# Shaping a minibinder against a bacterial ATPase

An isoleucine stands out from a helix of this bacterial ATPase, offering a hydrophobic foothold among charged neighbors. The starting design, a helical minibinder of 93 residues, meets the site mainly with its second and third helices. All structures and binding outcomes described here are computed predictions, not measurements.

Target sequence: MPGNQYTYSRFIYADADKIYRALTEPGALKTWRVPGEMTAAIHSFQLKVGGGYEMSLFYPGNDTLNTGKTRGKEDRFIARYLSLEVNRKVTEAIRFVTDQPGFEKEMIMEIELSPRANGTMVSITYKNLPEVINPEDNEIGTLSSLKKLAAYVA

Starting design: SIAEEYERAERELQEAKRQFAQVLKENAKSLQILIRKLKILLDASDGTQPMEALYRLVEREYREHPDNPAIRRLWELVQRQKKAFDRVVELAQ

Backbone model:
């Protein structure tokens, strides 16, 4: 269904190889893949097709208005690498660690790197976004993460 | 000169962002959920898609709450920011 795919892009003034390393290193993921004022923990990491990582995102302690997607003030997920195309594309199948209804299907996240004269166009496409996730919240978080990625590789 | 125009547009952009941030700070308690979203987008708004998302969110809030002074001020400021942003992008090409 066309309504389950969302793409967000940012031009980043860095070469694709530098950006690709940031997409595939756990220290970098903890820095850039953390929207807004959230914090993160990576519980496991294995960089190969069929491997992946388990990550938690925590809402700030002073956030009294949000509950997490999985439990309390936490969004916890397992990302499995479906493909790793060096310097070009990373594809992840993401499953939220929860028994809450609406999170049964894996979400797909594709990150594409398109080289340009002075940098790289980075595009993130989500497929099968769980219907219980507000698309506007996902957009805002993704745009925040892309800004942080741009800052990390600057 | 083009260089002087670029510097002026950049100053206008940064001033609009600074004033926008000040309104968010002054209204943080009364608009808590909205302010969190606006702060995230403002921080990212040196990119085209976040600038557009910020503009759309403030426009929607103004349409729904035109009598709220803080939202009205944010609407004025995001329009100034977008105008300056578009000029900076144009001159950088």
């Amino acid at each position: 269904m066309p309504g389950n795919q969302y793409t967000y892009s940012r031009f980043i003034y860095a070469d694709a190889d530098k950006i690709y390393r940031a997409l595939t290193e756990p220290g970098a993921l903890k820095t850039w893949r953390v929207p807004g004022e959230m914090t993160a923990a990576i519980h496991s990491f294995q960089l190969k097709v069929g491997g992946g990582y388990e990550m938690s995102l925590f809402y700030p302690g002073n956030d009294t208005l949000n509950t997490g997607k999985t439990r309390g003030k936490e969004d916890r997920f397992i990302a499995r690498y479906l493909s790793l195309e060096v310097n070009r594309k990373v594809t992840e199948a993401i499953r939220f660690v929860t028994d809450q209804p609406g999170f049964e299907k894996e979400m797909i996240m594709e990150i594409e790197l398109s080289p340009r004269a002075n940098g790289t166009m980075v595009s993130i496409t989500y497929k099968n976004l769980p219907e219980v996730i507000n698309p506007e919240d996902n957009e805002i978080g993704t745009l925040s993460s892309l800004k942080k990625l741009a800052a990390y590789v600057a | 000169s083009i260089a002087e125009e670029y510097e002026r547009a950049e100053r206008e952009l940064q001033e609009a962002k600074r004033q926008f941030a000040q309104v968010l700070k002054e209204n943080a308690k009364s608009l808590q959920i909205l302010i969190r979203k606006l702060k995230i987008l403002l921080d990212a708004s040196d990119g085209t898609q976040p600038m557009e998302a910020l503009y759309r969110l403030v426009e929607r809030e103004y349409r729904e709450h035109p009598d709220n002074p803080a939202i009205r001020r944010l609407w004025e400021l995001v329009q100034r920011q977008k105008k300056a942003f578009d000029r900076v992008v144009e001159l950088a090409q």

That isoleucine is target I140. Its helix carries E136, D137 and E139 toward one end and L143, S144 and K147 toward the other, while a strand presents Y8, S9 and R10. Every change is made in the binder, and each mutant is built on and compared with the running best, initially the starting design.

## 1. Positions 36 and 60

What follows from changing R to Q at position 36 and R to W at position 60?

Result: The mutant comes out far behind in the prediction and is dropped. The arginines form salt bridges with target D63 and E136, respectively, which neutral replacements cannot do. Lost charge pairing may contribute, but the mutant cannot be placed reliably on the target.

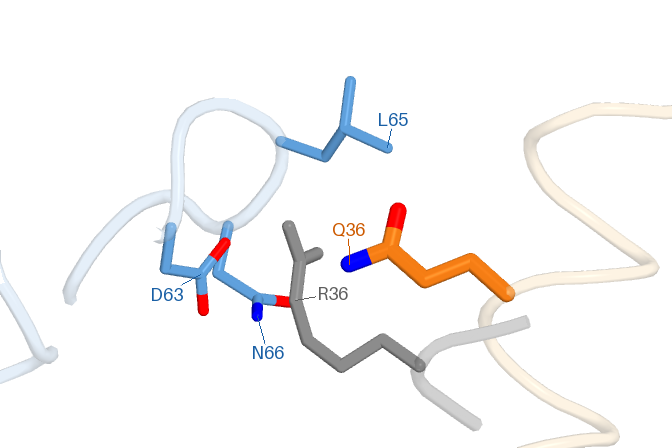
R to Q at position 36 is shown near target D63, L65 and N66, with the old side chain gray, the new one orange and target residues blue. Here and below, any dashes link polar atoms that lie close in one sampled model; only those that persist from model to model count as bonds in the text.

## 2. Positions 49 and 50

How does the binder fare with Q to S at position 49 and P to G at position 50?

Result: Predicted affinity is lower, so the starting design stays. In helix 3, serine keeps the glutamine's hydrogen bond to the target S9 backbone but loses its packing against Y8 and S9. Glycine only grazes target L143, where proline rests. Binder A44 also loses its hydrogen bond to target R10, and new contacts from binder D43 and A44 apparently do not compensate.

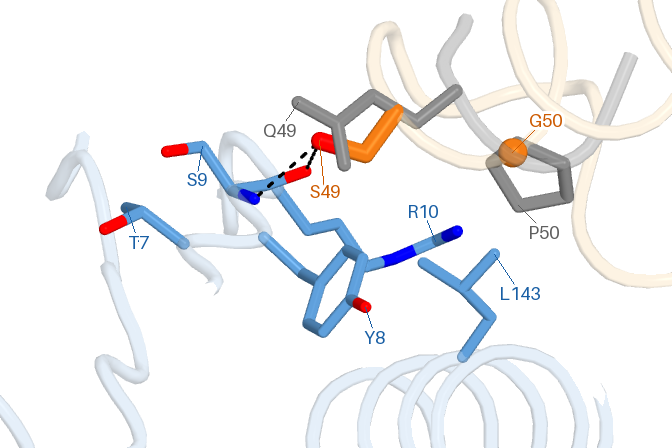
Q to S at position 49 and P to G at position 50 appear with target Y8, S9, R10 and L143.

## 3. Positions 33 and 50

What is the effect of I to V at position 33 with P to A at position 50?

Result: The pair is predicted to be beneficial and enters the running best. Valine preserves the contact with target L65, and alanine the one with L143. Binder Q49 now reaches L143 too, while binder Q32 leaves L65. Alanine may let helix 3 settle more snugly, though neither change is tested alone.

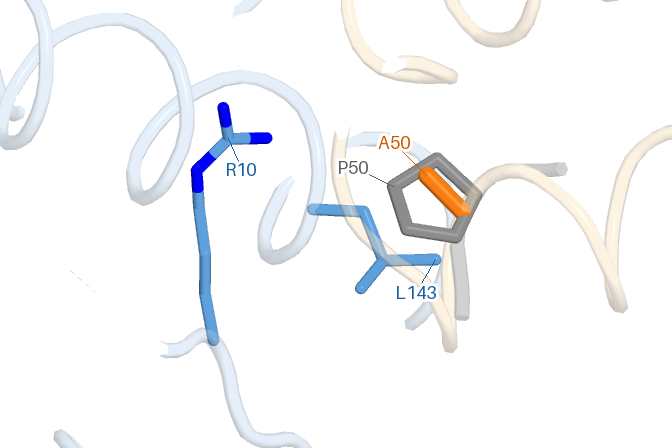
P to A at position 50 is drawn beside target R10 and L143.

## 4. Positions 41 and 44

What happens with L to I at position 41 and A to V at position 44?

Result: The calculation strongly disfavors this mutant, and neither change is kept. In the running best, L41 lies against target I140, while A44 meets target K147 and makes a backbone hydrogen bond to R10. Both replacements branch near the backbone and may fit helix 2 poorly, but no dependable model of the complex emerges.

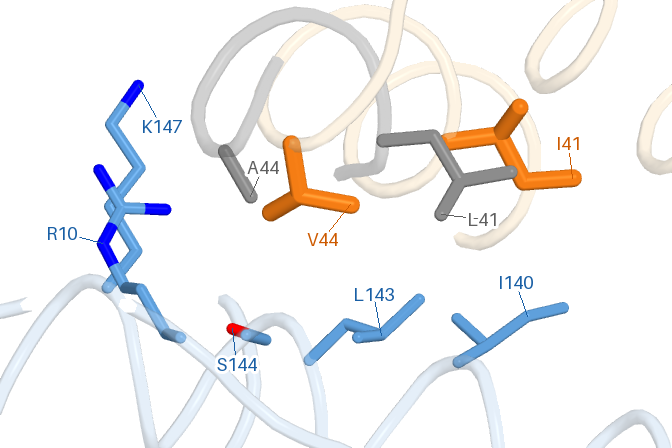
L to I at position 41 and A to V at position 44 appear with target R10, I140, L143 and K147.

## 5. Position 47

How does G to P at position 47 affect the design?

Result: Predicted affinity is much lower, so glycine stays. This loop residue only brushes target R10, yet the proline mutant has no trustworthy binding position. The turn between helices 2 and 3 may need a backbone shape that proline's ring forbids.

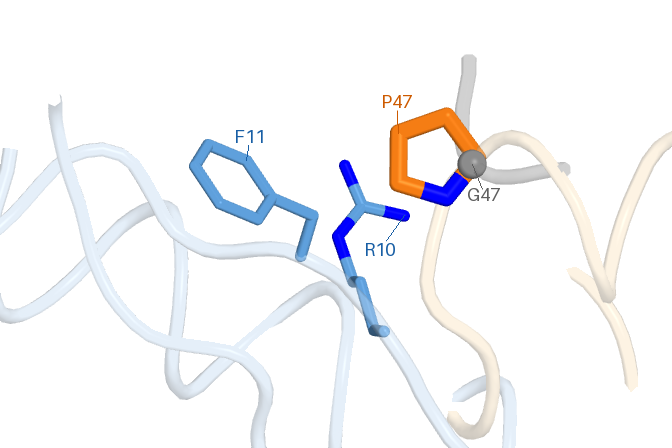
G to P at position 47 is overlaid on the earlier design's pose, near target R10 and F11.

## 6. Position 33

What does V to S at position 33 do?

Result: The mutant comes out ahead in the prediction and becomes the running best. Valine in helix 2 touches target L65, whereas serine has no lasting partner on the target. The salt bridge from binder R36 to target D63 also disappears. These contacts do not explain the gain.

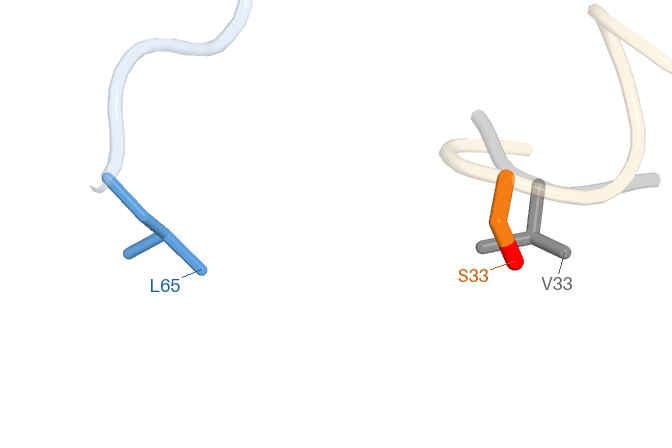
V to S at position 33 is shown with target L65.

## 7. Positions 41 and 46

Where do L to V at position 41 and D to S at position 46 leave the binder?

Result: It falls far behind in the prediction, and the running best stands. Binder L41 covers target I140, and loop residue D46 forms salt bridges with target R10 and K147. The mutant's placement is uncertain, but valine's shorter reach and serine's lack of charge could both matter.

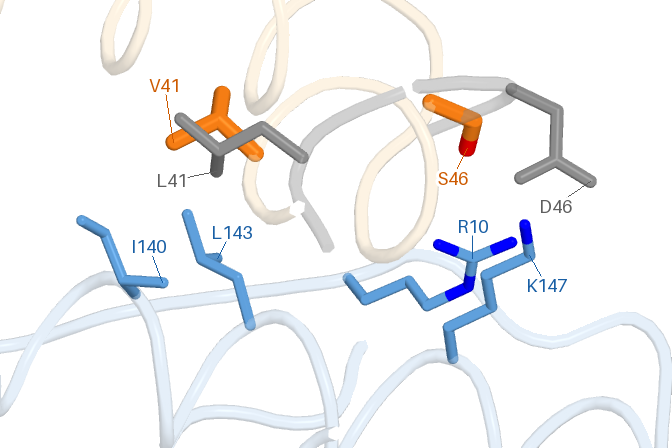
L to V at position 41 and D to S at position 46 are drawn with target R10, I140, L143 and K147.

## 8. Positions 44 and 47

What comes of A to M at position 44 with G to Q at position 47?

Result: The pair is predicted to be strongly deleterious and is discarded. Methionine spreads over target L143, S144 and K147, and glutamine leans on R10. However, binder D46 loses both salt bridges, position 44 loses its backbone hydrogen bond, and binder I40 leaves target S144. The added bulk seems to displace more valuable interactions than it creates.

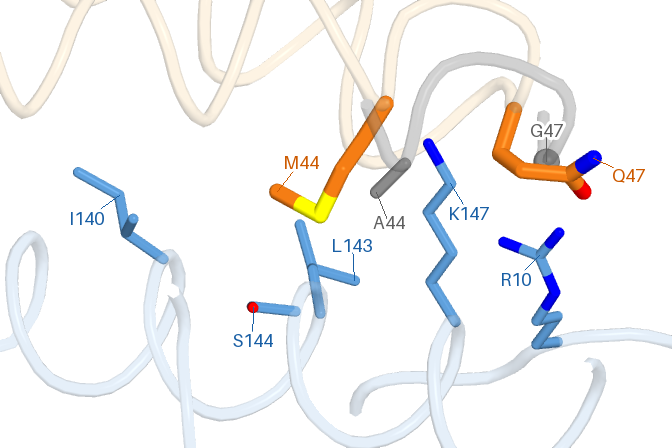
A to M at position 44 and G to Q at position 47 appear beside target R10, L143, S144 and K147.

## 9. Positions 40 and 50

How does a mutant with I to A at position 40 and A to S at position 50 compare?

Result: Its predicted affinity is far lower, and it is set aside. Binder I40 spans target G36, I140 and S144, but alanine hardly reaches I140. Serine likewise retains little contact with target L143. Thinner hydrophobic packing is the likely cost, even though binder R36 regains its salt bridge.

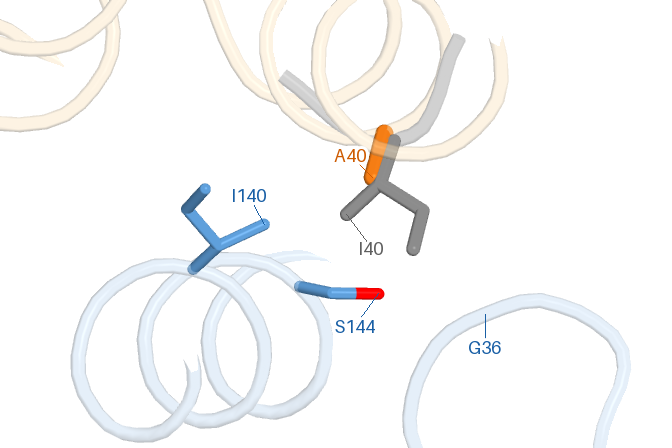
I to A at position 40 is shown with target G36, I140 and S144.

## 10. Positions 40 and 49

What follows from I to V at position 40 and Q to M at position 49?

Result: The mutant is disfavored by the calculation and is not retained. Valine holds target I140 and S144 but loses G36. Methionine lies against target Y8, S9 and L143, yet cannot supply glutamine's hydrogen bond to the S9 backbone. That missing bond or valine's smaller size may be responsible.

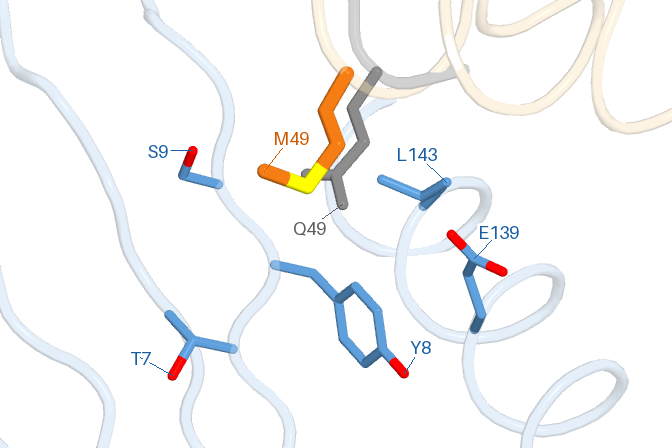
Q to M at position 49 is drawn with target Y8, S9 and L143.

## 11. Positions 41 and 49

What is the effect of L to I at position 41 with Q to N at position 49?

Result: Predicted affinity drops sharply, leaving the running best unchanged. The new contacts cannot be read with confidence. Isoleucine may fit target I140 differently from leucine, and asparagine, one carbon shorter than glutamine, may hold its amide away from the target S9 backbone.

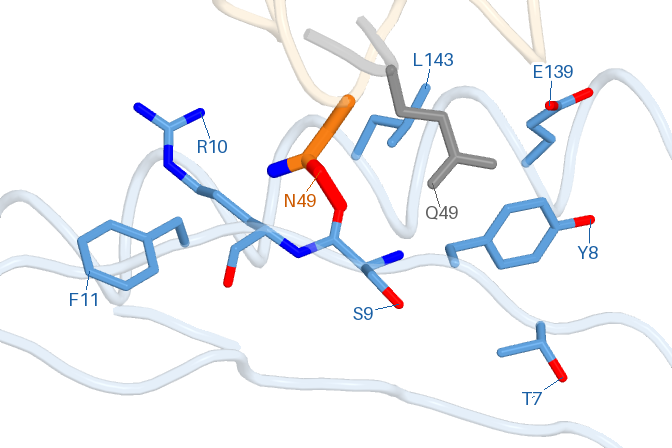
Q to N at position 49 appears near target Y8, S9, R10 and L143.

## 12. Positions 44 and 49

How does the design respond to A to V at position 44 and Q to F at position 49?

Result: It comes out far behind in the prediction, so both changes are dropped. Valine keeps alanine's contacts and adds target L143. Phenylalanine covers target Y8, S9 and L143 without glutamine's hydrogen bond. Binder I40 loses target G36 and S144, and binder A50 loses L143, suggesting that the larger residues wedge their neighbors away.

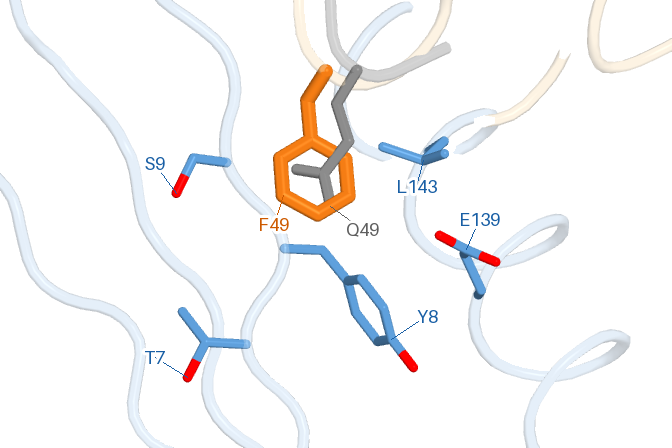
Q to F at position 49 is shown beside target Y8, S9 and L143.

## 13. Positions 40 and 77

What happens with I to L at position 40 and L to I at position 77?

Result: The calculation favors this mutant, which becomes the running best. Leucine keeps target I140 and S144 while giving up G36. Position 77, in helix 4, makes no consistent target contact before or after. Leucine may suit helix 2 better at the same bulk, but the contacts do not explain the gain, and either change could contribute.

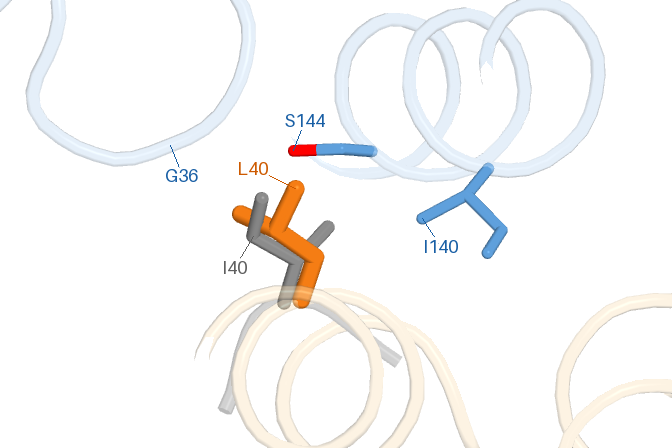
I to L at position 40 appears with target G36, I140 and S144.

## 14. Positions 46 and 53

What comes of D to V at position 46 and A to N at position 53?

Result: The changes are predicted to be highly deleterious and are not kept. Valine cannot reproduce aspartate's salt bridges to target R10 and K147, and asparagine adds polar bulk where alanine just skims target E139 and L143. With no reliable arrangement of the complex, both explanations remain tentative.

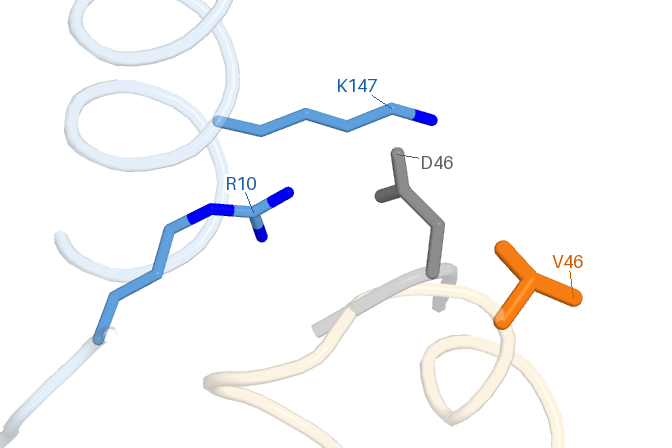
D to V at position 46 is drawn with target R10 and K147.

## 15. Positions 50 and 60

How does the binder fare with A to M at position 50 and R to H at position 60?

Result: Predicted affinity is much lower, and the running best stands. The model finds no convincing way to seat this mutant. Methionine may crowd target L143 where alanine fits, while histidine, shorter and mostly neutral, is unlikely to preserve arginine's salt bridge with target E136.

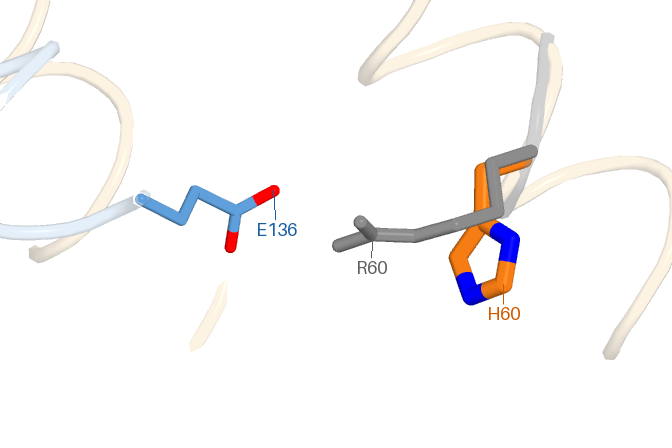
R to H at position 60 is overlaid on the earlier design's pose, beside target E136.

## The overall best

Mutant 13 is the overall best and comes out far ahead of the starting design in the prediction. It carries I to S at position 33, I to L at position 40, P to A at position 50 and L to I at position 77, and its interface is modelled with confidence.

Final design: SIAEEYERAERELQEAKRQFAQVLKENAKSLQSLIRKLKLLLDASDGTQAMEALYRLVEREYREHPDNPAIRRLWEIVQRQKKAFDRVVELAQ

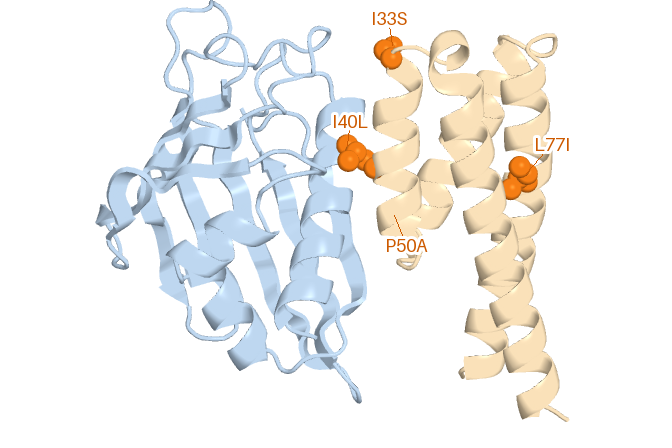
The final complex shows the target in pale blue and the binder in pale orange, with side chains that differ from the start as orange spheres.

## What this target wants

The predictions favor a closely fitted hydrophobic center: binder leucines at positions 40 and 41 over target I140, with small alanines at 44 and 50 against target K147 and L143. At binder position 49 they favor glutamine, which combines packing with a hydrogen bond to the target S9 backbone. Position 33 does better with serine than valine, despite losing its contact.

Complementary charges surround this center. In the final model, binder D46 pairs with target R10 and K147, and binder K37 with target E136 and D137. Binder R36, K39, R56 and R60 pair with target D63, E37, E139 and E136, respectively.

The calculation disfavors proline at binder position 47. It also disfavors mutants that enlarge A44, replace L41 or Q49, shrink position 40, or remove the charge at 46 or 60, although those changes all come in pairs and their individual costs remain uncertain.